The starting design is an antibody variable fragment (Fv) set against the helices of FlgN, a protein from Stakelama. Every structure and every effect on binding described here comes from prediction, with nothing measured.

Target sequence: MAAELLDLMQAMARITEQETELLYEHAPRAEIEEVVRDKIRLAAALDAQLARMERENPKWRAEIDPELRVELAEAAERMANSAKANGIALERKIAFAEDLILAIEQDTRRRRGSTSASYGAGGMMQRADLPSPIAINTQL

Starting design: VH: QVQLQESGPGLVEPSGTLSLTCAVSGGSITSVYWWTWVRQTPGTGLEWIGEINSSGNTNYNPSLKSRVTISVDKSKNQFSLKLSSVIAADTAAYYCARVRDPSRSGLYWGQGTLVTVSS VL: DIQMTQSPSSLSASVGDRVSITCRASQNISLYLNWYQQKPGKAPKLLINAFNLQPSGVPSRVSGSGSGTDFTLTISSLQSEDFATYYCQQAYNSPLTFGQGTKVEIK

Co-folded model of the target and the binder:
Amino acid sequence: MAAELLDLMQAMARITEQETELLYEHAPRAEIEEVVRDKIRLAAALDAQLARMERENPKWRAEIDPELRVELAEAAERMANSAKANGIALERKIAFAEDLILAIEQDTRRRRGSTSASYGAGGMMQRADLPSPIAINTQL
Amino acid sequence: QVQLQESGPGLVEPSGTLSLTCAVSGGSITSVYWWTWVRQTPGTGLEWIGEINSSGNTNYNPSLKSRVTISVDKSKNQFSLKLSSVIAADTAAYYCARVRDPSRSGLYWGQGTLVTVSS
Amino acid sequence: DIQMTQSPSSLSASVGDRVSITCRASQNISLYLNWYQQKPGKAPKLLINAFNLQPSGVPSRVSGSGSGTDFTLTISSLQSEDFATYYCQQAYNSPLTFGQGTKVEIK
């Protein structure tokens, strides 16, 4: 029971580490999705194992062999560290996407402004710079 | 889509060296996977030969370790197998595969190539 | 090395039958077992990842179960494309090792 929990925790940490490496490599979306799909299923298996252990022996934490307790603590730390590193990698991906959206919006404004200025009689400022979030459909 | 393709001589003389190459397309040999060789005979079934990762770390089947070298050519996006001092029992279909942690399973395999050890 | 023993070595079945193939490890491998299907002249095809995870594109009629030393691949309603040889492979320790195979034939 606790040995299976340890294996699941270690597998969860390892798959999270691999996702992070693939993100930094800019791996194809399909490859990252394969890893994420397995990660979600492993997380569900881990939760199910914990629930089973609580049902079968609510005092299981107090009864763990001391050597296994050390291994479980190390696995929990590895899971936490891998989750933190993964979050940093995802934040970089999100920030890149936000910068790209902003650059598209700025280019859209310049094209509308330039078109209006070149159209609107020798550099007169356009009457309105329209907000472009609707023109850039961010809800795709 | 990642694709793997084995190539190399189909006939090797006894005591010679079996040399195969696996070409990787639709992906990079430097990706964080285990690039793996497996062989198969009707008599022995599937046998894992060994693997190499992007850092150049190798793991070999102890039964073959003294005769096996797996290497990567990054410029050609390929990895290779050399098996020295071959005997008739080394006659097999040879497969390359891309293996991923933590399952250590192969989703992408080459089509396989038959190598015969005969004079 | 971890020895993997499959049973039966072959079986005959009809379309629609429920088929079970077992795999036993010589030591505890936890949940680290993969299942492959192979047809003549083709590379093995992954059916079940470690932790009994089913890859994308594998029919729901194919499932894996078990842990520790005893594992089962089940095909709940055999189809014509399921006539093949099936292999288990442990992923717990190097060297990675395979079962001897189970050939599923048309009755």

Residues are numbered sequentially along each chain. H: and L: mark the binder's heavy and light chains, and residues without a prefix belong to the target.

The heavy chain's first loop, CDR-H1, rests H:Val32 and H:Tyr33 against Leu22. CDR-H3 forms salt bridges from H:Arg98 to Glu31 and from H:Arg100 to Asp38, while H:Pro102 lies against Ala11, Arg14 and Ile15. The light chain covers Asp7 with L:Tyr32 and a hydrophobic patch of Leu8, Ala11 and Leu42 with L:Phe51. Each trial edits the incumbent, the best design so far.

In trial 1, the H:T30S/L:F51W variant is predicted to lose binding strength against the incumbent. Position 30 in CDR-H1 only grazes Glu25 with either side chain, and the tryptophan in CDR-L2 covers the same patch as the phenylalanine. The bigger ring finds no new partner, but the contacts don't clearly explain the loss.

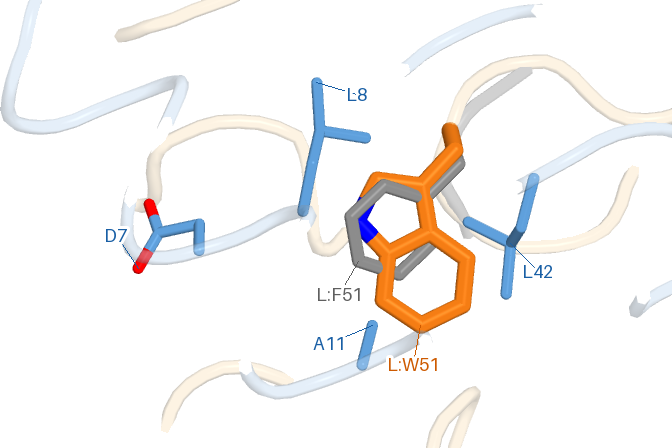
L:F51W beside Asp7, Leu8, Ala11 and Leu42, with the old side chain in gray, the new one in orange and target residues in blue. Each close-up shows one of several predicted models, with close polar atoms joined by dashes; the description keeps to bonds found in a majority of the models.

In trial 2, the H:Y33R variant shows reduced binding in the model. The tyrosine lies against Leu22 and hydrogen-bonds to Glu31. Arginine might seem a natural partner for that glutamate, yet the complex can't be placed reliably. A flexible, charged chain may be a poor substitute for a broad ring.

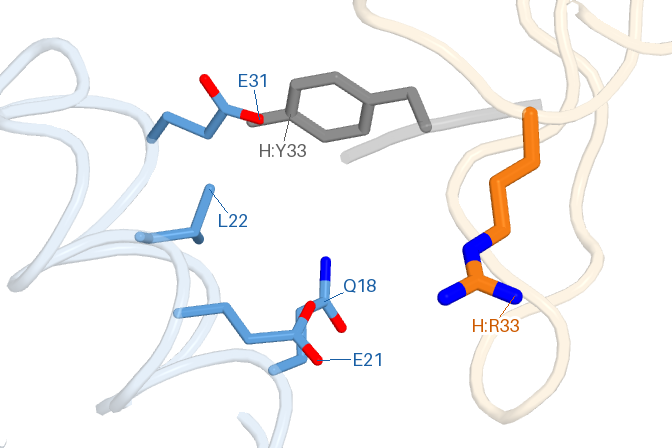
H:Y33R with Gln18, Glu21, Leu22 and Glu31.

In trial 3, H:T30R/H:Y33H weakens predicted binding. A long cation replaces the threonine near Glu25, and a smaller, more polar ring replaces the tyrosine. The binding geometry is again uncertain, and neither edit can be singled out.

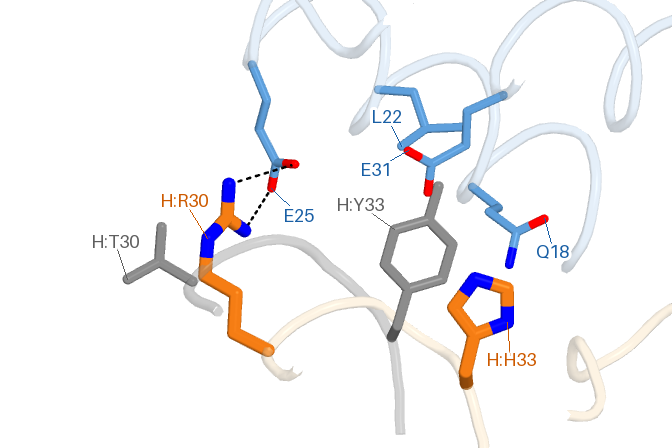
H:Y33H and H:T30R with Gln18, Leu22, Glu25 and Glu31.

Given H:Y33W in trial 4, the model expects improved binding, and this variant becomes the incumbent. The tryptophan gives up the tyrosine's contacts with Leu22 and Glu31 and leans on Glu34. Its neighbors adjust: H:Thr30 now hydrogen-bonds to Glu31, H:Ser31 takes over the backbone bond to Glu25 from H:Val32, and H:Val32 settles against Gln18. A large aromatic seems to suit this position, perhaps through how it seats the whole loop.

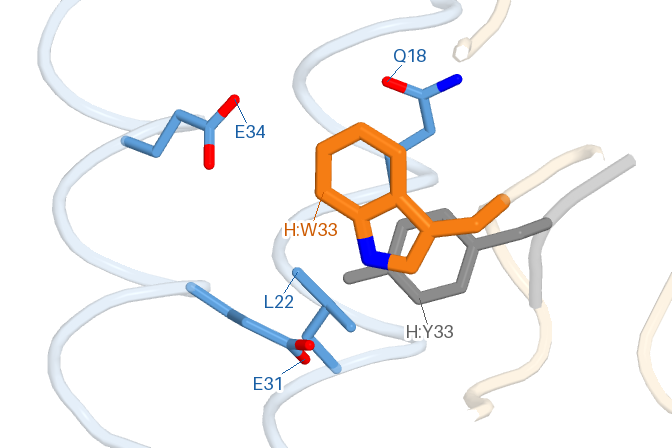
H:Y33W with Gln18, Leu22, Glu31 and Glu34.

Following H:D101N in trial 5, the binder is expected to hold the target far less tightly. This CDR-H3 aspartate hydrogen-bonds to Gln18 through its backbone, whereas asparagine only brushes Gln18 and Arg14. The two side chains are nearly the same shape, so the negative charge probably matters, either by complementing Arg14 or by holding the loop in position.

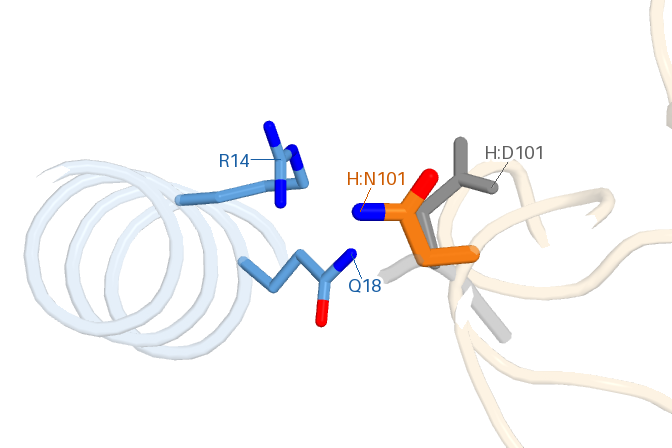
H:D101N with Arg14 and Gln18.

In trial 6, the interaction made by H:G27H/H:R100I/H:D101G/H:Y108D is predicted to be far weaker, and no dependable arrangement emerges. H:Gly27 has no lasting contact to lose, and H:Tyr108 only skims Glu34. H:Arg100, however, hydrogen-bonds to Gln18, lies along Val35 and pairs with Asp38. Isoleucine can't supply those polar interactions, and with the neighboring aspartate also gone, damage to CDR-H3 is a likely cause.

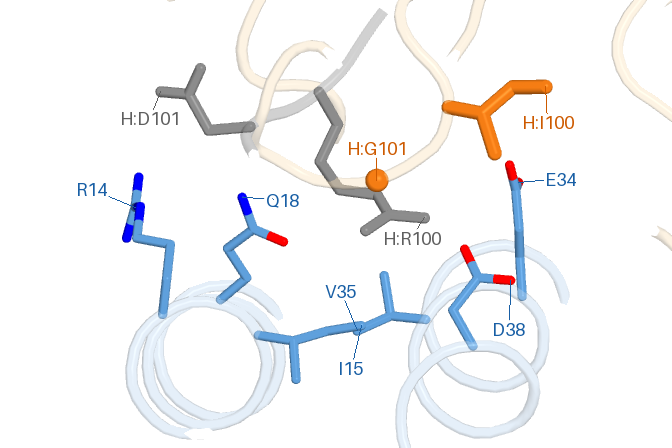
H:R100I and H:D101G laid onto the incumbent's pose, with Arg14, Ile15, Gln18, Glu34, Val35 and Asp38.

In trial 7, the H:W33H/H:R98K/H:D101H/L:N49Y variant shows greatly reduced binding in the model. It shrinks the ring resting on Glu34, shortens the cation that by now pairs with Glu34, and removes the aspartate beside Gln18. The framework residue L:Asn49 has no stable target contact beforehand. The variant's placement is too uncertain to show which change costs most.

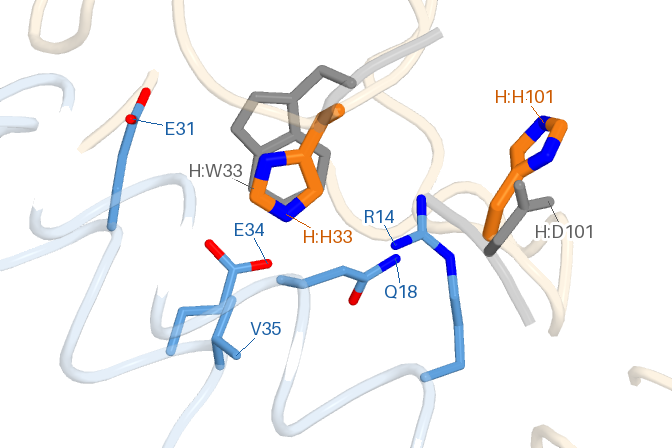
H:D101H and H:W33H laid onto the incumbent's pose, with Arg14, Gln18, Glu31, Glu34 and Val35.

In trial 8, H:Y108D on its own sharply weakens predicted binding. The tyrosine in CDR-H3 makes only slight contact with Glu34, but aspartate puts a negative charge next to that glutamate, where repulsion is likely. H:Trp33 moves from Glu34 to Val35, and the hydrogen bonds from H:Thr30 and H:Ser31 disappear. A new salt bridge from H:Arg100 to Glu34 doesn't compensate. Even a marginal position has to respect the target's charge.

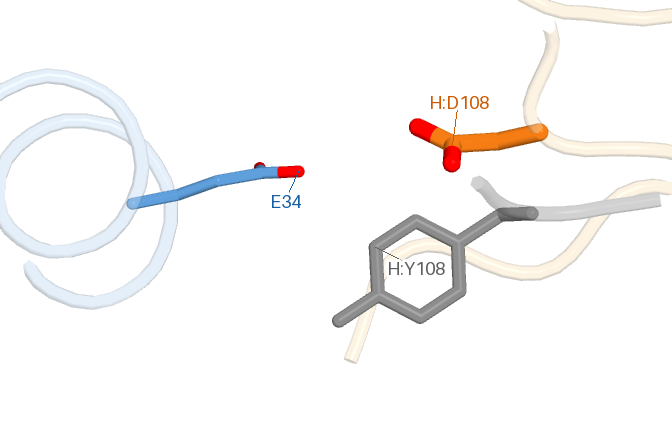
H:Y108D with Glu34.

Given H:S28K/H:V32I/H:L107V/L:L31D in trial 9, the model expects much diminished binding and can't settle on a pose. H:Ser28 and H:Leu107 are peripheral, near Glu31 and Glu34 respectively. H:Val32 fits against Gln18, Glu21 and Leu22, where isoleucine may crowd it, and the new light-chain aspartate replaces a leucine lying against acidic Glu4. Crowding and repulsion are both plausible, though neither is isolated.

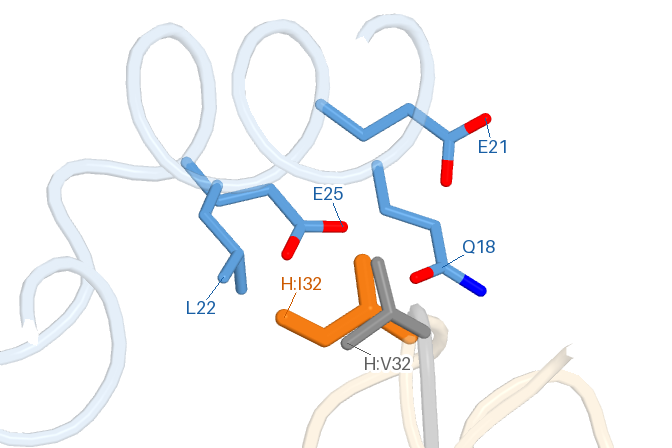
H:V32I laid onto the incumbent's pose, with Gln18, Glu21, Leu22 and Glu25.

Following H:S28K/H:T30S in trial 10, the binder is expected to bind more tightly, and both edits are carried forward. The lysine, like the serine before it, only brushes Glu31. H:Ser30 trades the threonine's hydrogen bond to Glu31 for glancing contacts with Leu22, Glu25 and Glu31. These contacts don't explain the gain, although extra positive charge near an acidic surface could help. Both edits appeared earlier in losing variants, so a combination's result is no verdict on each member.

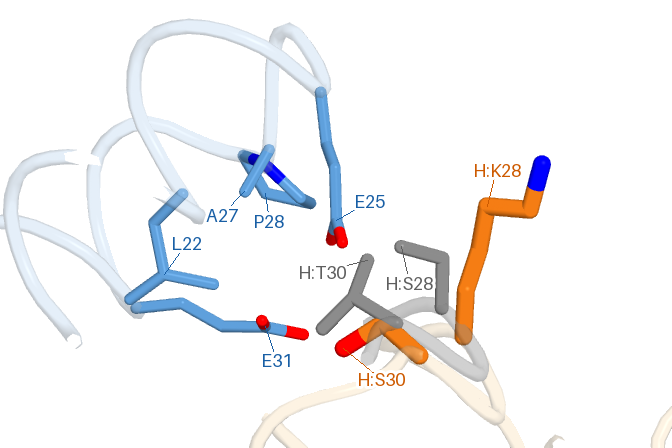
H:T30S and H:S28K with Leu22, Glu25, Ala27, Pro28 and Glu31.

In trial 11, the H:R98F/H:L107G/L:Y32K/L:L53T variant is predicted to lose much of the incumbent's strength, and its position on the target is unresolved. Phenylalanine can't keep the salt bridge to Glu34, glycine removes a side chain near that same glutamate, and threonine offers less surface than the leucine lying on Arg41 and Leu42. Lysine could in principle pair with Asp7, where the tyrosine rests, but any benefit is hidden.

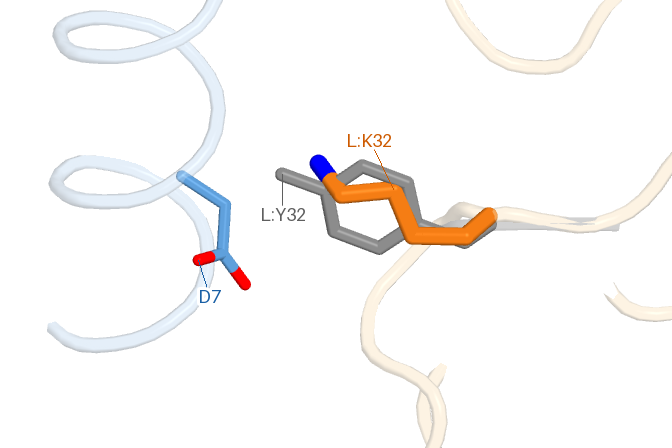
L:Y32K laid onto the incumbent's pose, with Asp7.

In trial 12, the H:S30P/H:D101L/L:N49P/L:F51M variant shows far lower predicted binding. Leucine at 101 loses the backbone bond to Gln18, as asparagine did, and H:Arg100 lets go of Gln18 too. Methionine keeps the phenylalanine's contacts with Asp7, Leu8 and Leu42 but misses Ala11. The prolines replace residues with only faint contacts, though they may strain the backbone, and H:Trp33 loses a hydrogen bond it now makes to Glu31 in the incumbent.

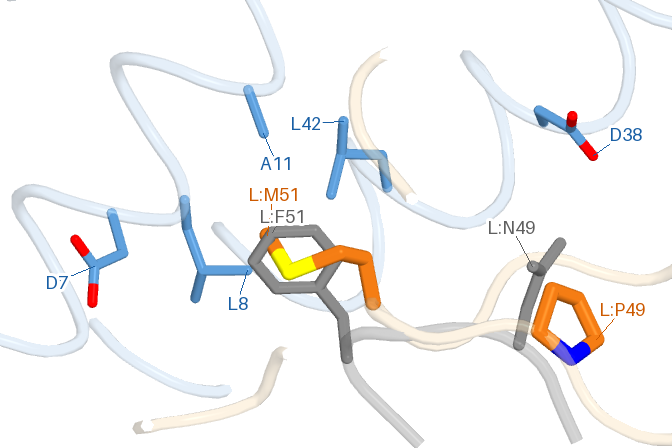
L:F51M and L:N49P with Asp7, Leu8, Ala11, Asp38 and Leu42.

In trial 13, H:W33Y/H:S103F/L:Y32R/L:P55A improves predicted binding and gives a new incumbent. The restored tyrosine engages Glu31 just as the tryptophan does. In CDR-H3, phenylalanine reaches Asp38 and Leu42, filling a position where serine makes no lasting contact. In CDR-L1, arginine keeps the tyrosine's packing against Asp7 and adds a salt bridge. L:Ala55 gives up the proline's faint touch on Arg41, and L:Ser56 loses its hydrogen bond there.

Elsewhere, H:Asp101 gains a salt bridge to Arg14, and H:Arg100 gains one to Glu34. The added packing and charge pairing probably explain the improvement, but the credit can't be divided among the edits.

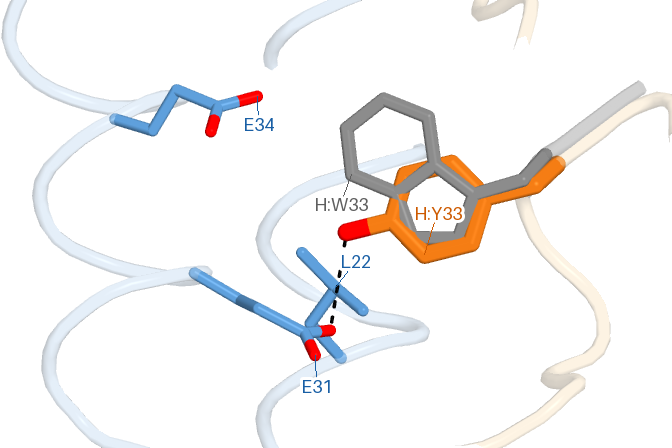
H:W33Y with Leu22, Glu31 and Glu34.

Given H:S30L/H:Y33A/H:F103S/L:L31V in trial 14, the model expects greatly diminished binding. Alanine at 33 and serine at 103 both fall out of contact, abandoning Glu31 and the Asp38 and Leu42 surface respectively. H:Leu30 only grazes Glu25, while L:Val31 still rests on Glu4. Hydrogen bonds from H:Ser31 to Glu25 and from H:Arg100 to Gln18 also vanish. Losing the aromatic rings is the likeliest explanation.

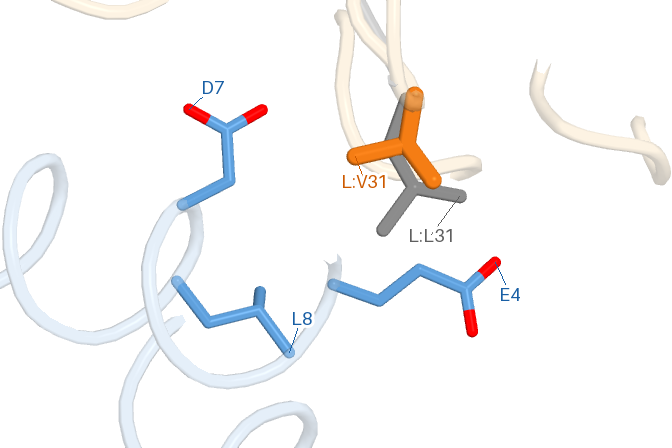
L:L31V with Glu4, Asp7 and Leu8.

The best design overall comes from trial 13. It differs from the start by H:S28K/H:T30S/H:S103F/L:Y32R/L:P55A, is predicted to bind far better, and has a confidently modelled interface.

Final design: VH: QVQLQESGPGLVEPSGTLSLTCAVSGGKISSVYWWTWVRQTPGTGLEWIGEINSSGNTNYNPSLKSRVTISVDKSKNQFSLKLSSVIAADTAAYYCARVRDPFRSGLYWGQGTLVTVSS VL: DIQMTQSPSSLSASVGDRVSITCRASQNISLRLNWYQQKPGKAPKLLINAFNLQASGVPSRVSGSGSGTDFTLTISSLQSEDFATYYCQQAYNSPLTFGQGTKVEIK

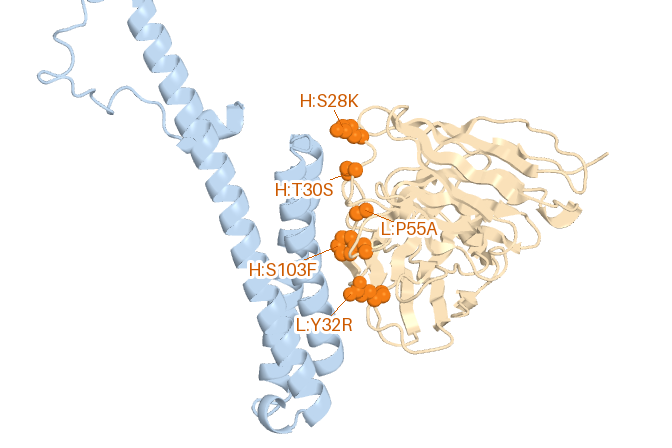
The whole final complex, with the target in pale blue, the binder in pale orange and side chains that differ from the start as orange spheres.

For this target, the predictions favor a CDR-H3 that matches the charges it faces: H:Arg98 and H:Arg100 toward Glu34 and Asp38, and H:Asp101 toward Arg14 and Gln18. They favor a large aromatic, tyrosine or tryptophan, at heavy position 33, and nonpolar packing from H:Val32 on Leu22, H:Pro102 on Ala11 and Ile15, and L:Phe51 on Leu8, Ala11 and Leu42. H:Phe103 against Leu42 and L:Arg32 against Asp7 also look useful, though they were only introduced together. The predictions argue against replacing H:Asp101, even with asparagine, against a small or flexible side chain at heavy position 33, and against placing a negative charge beside Glu34.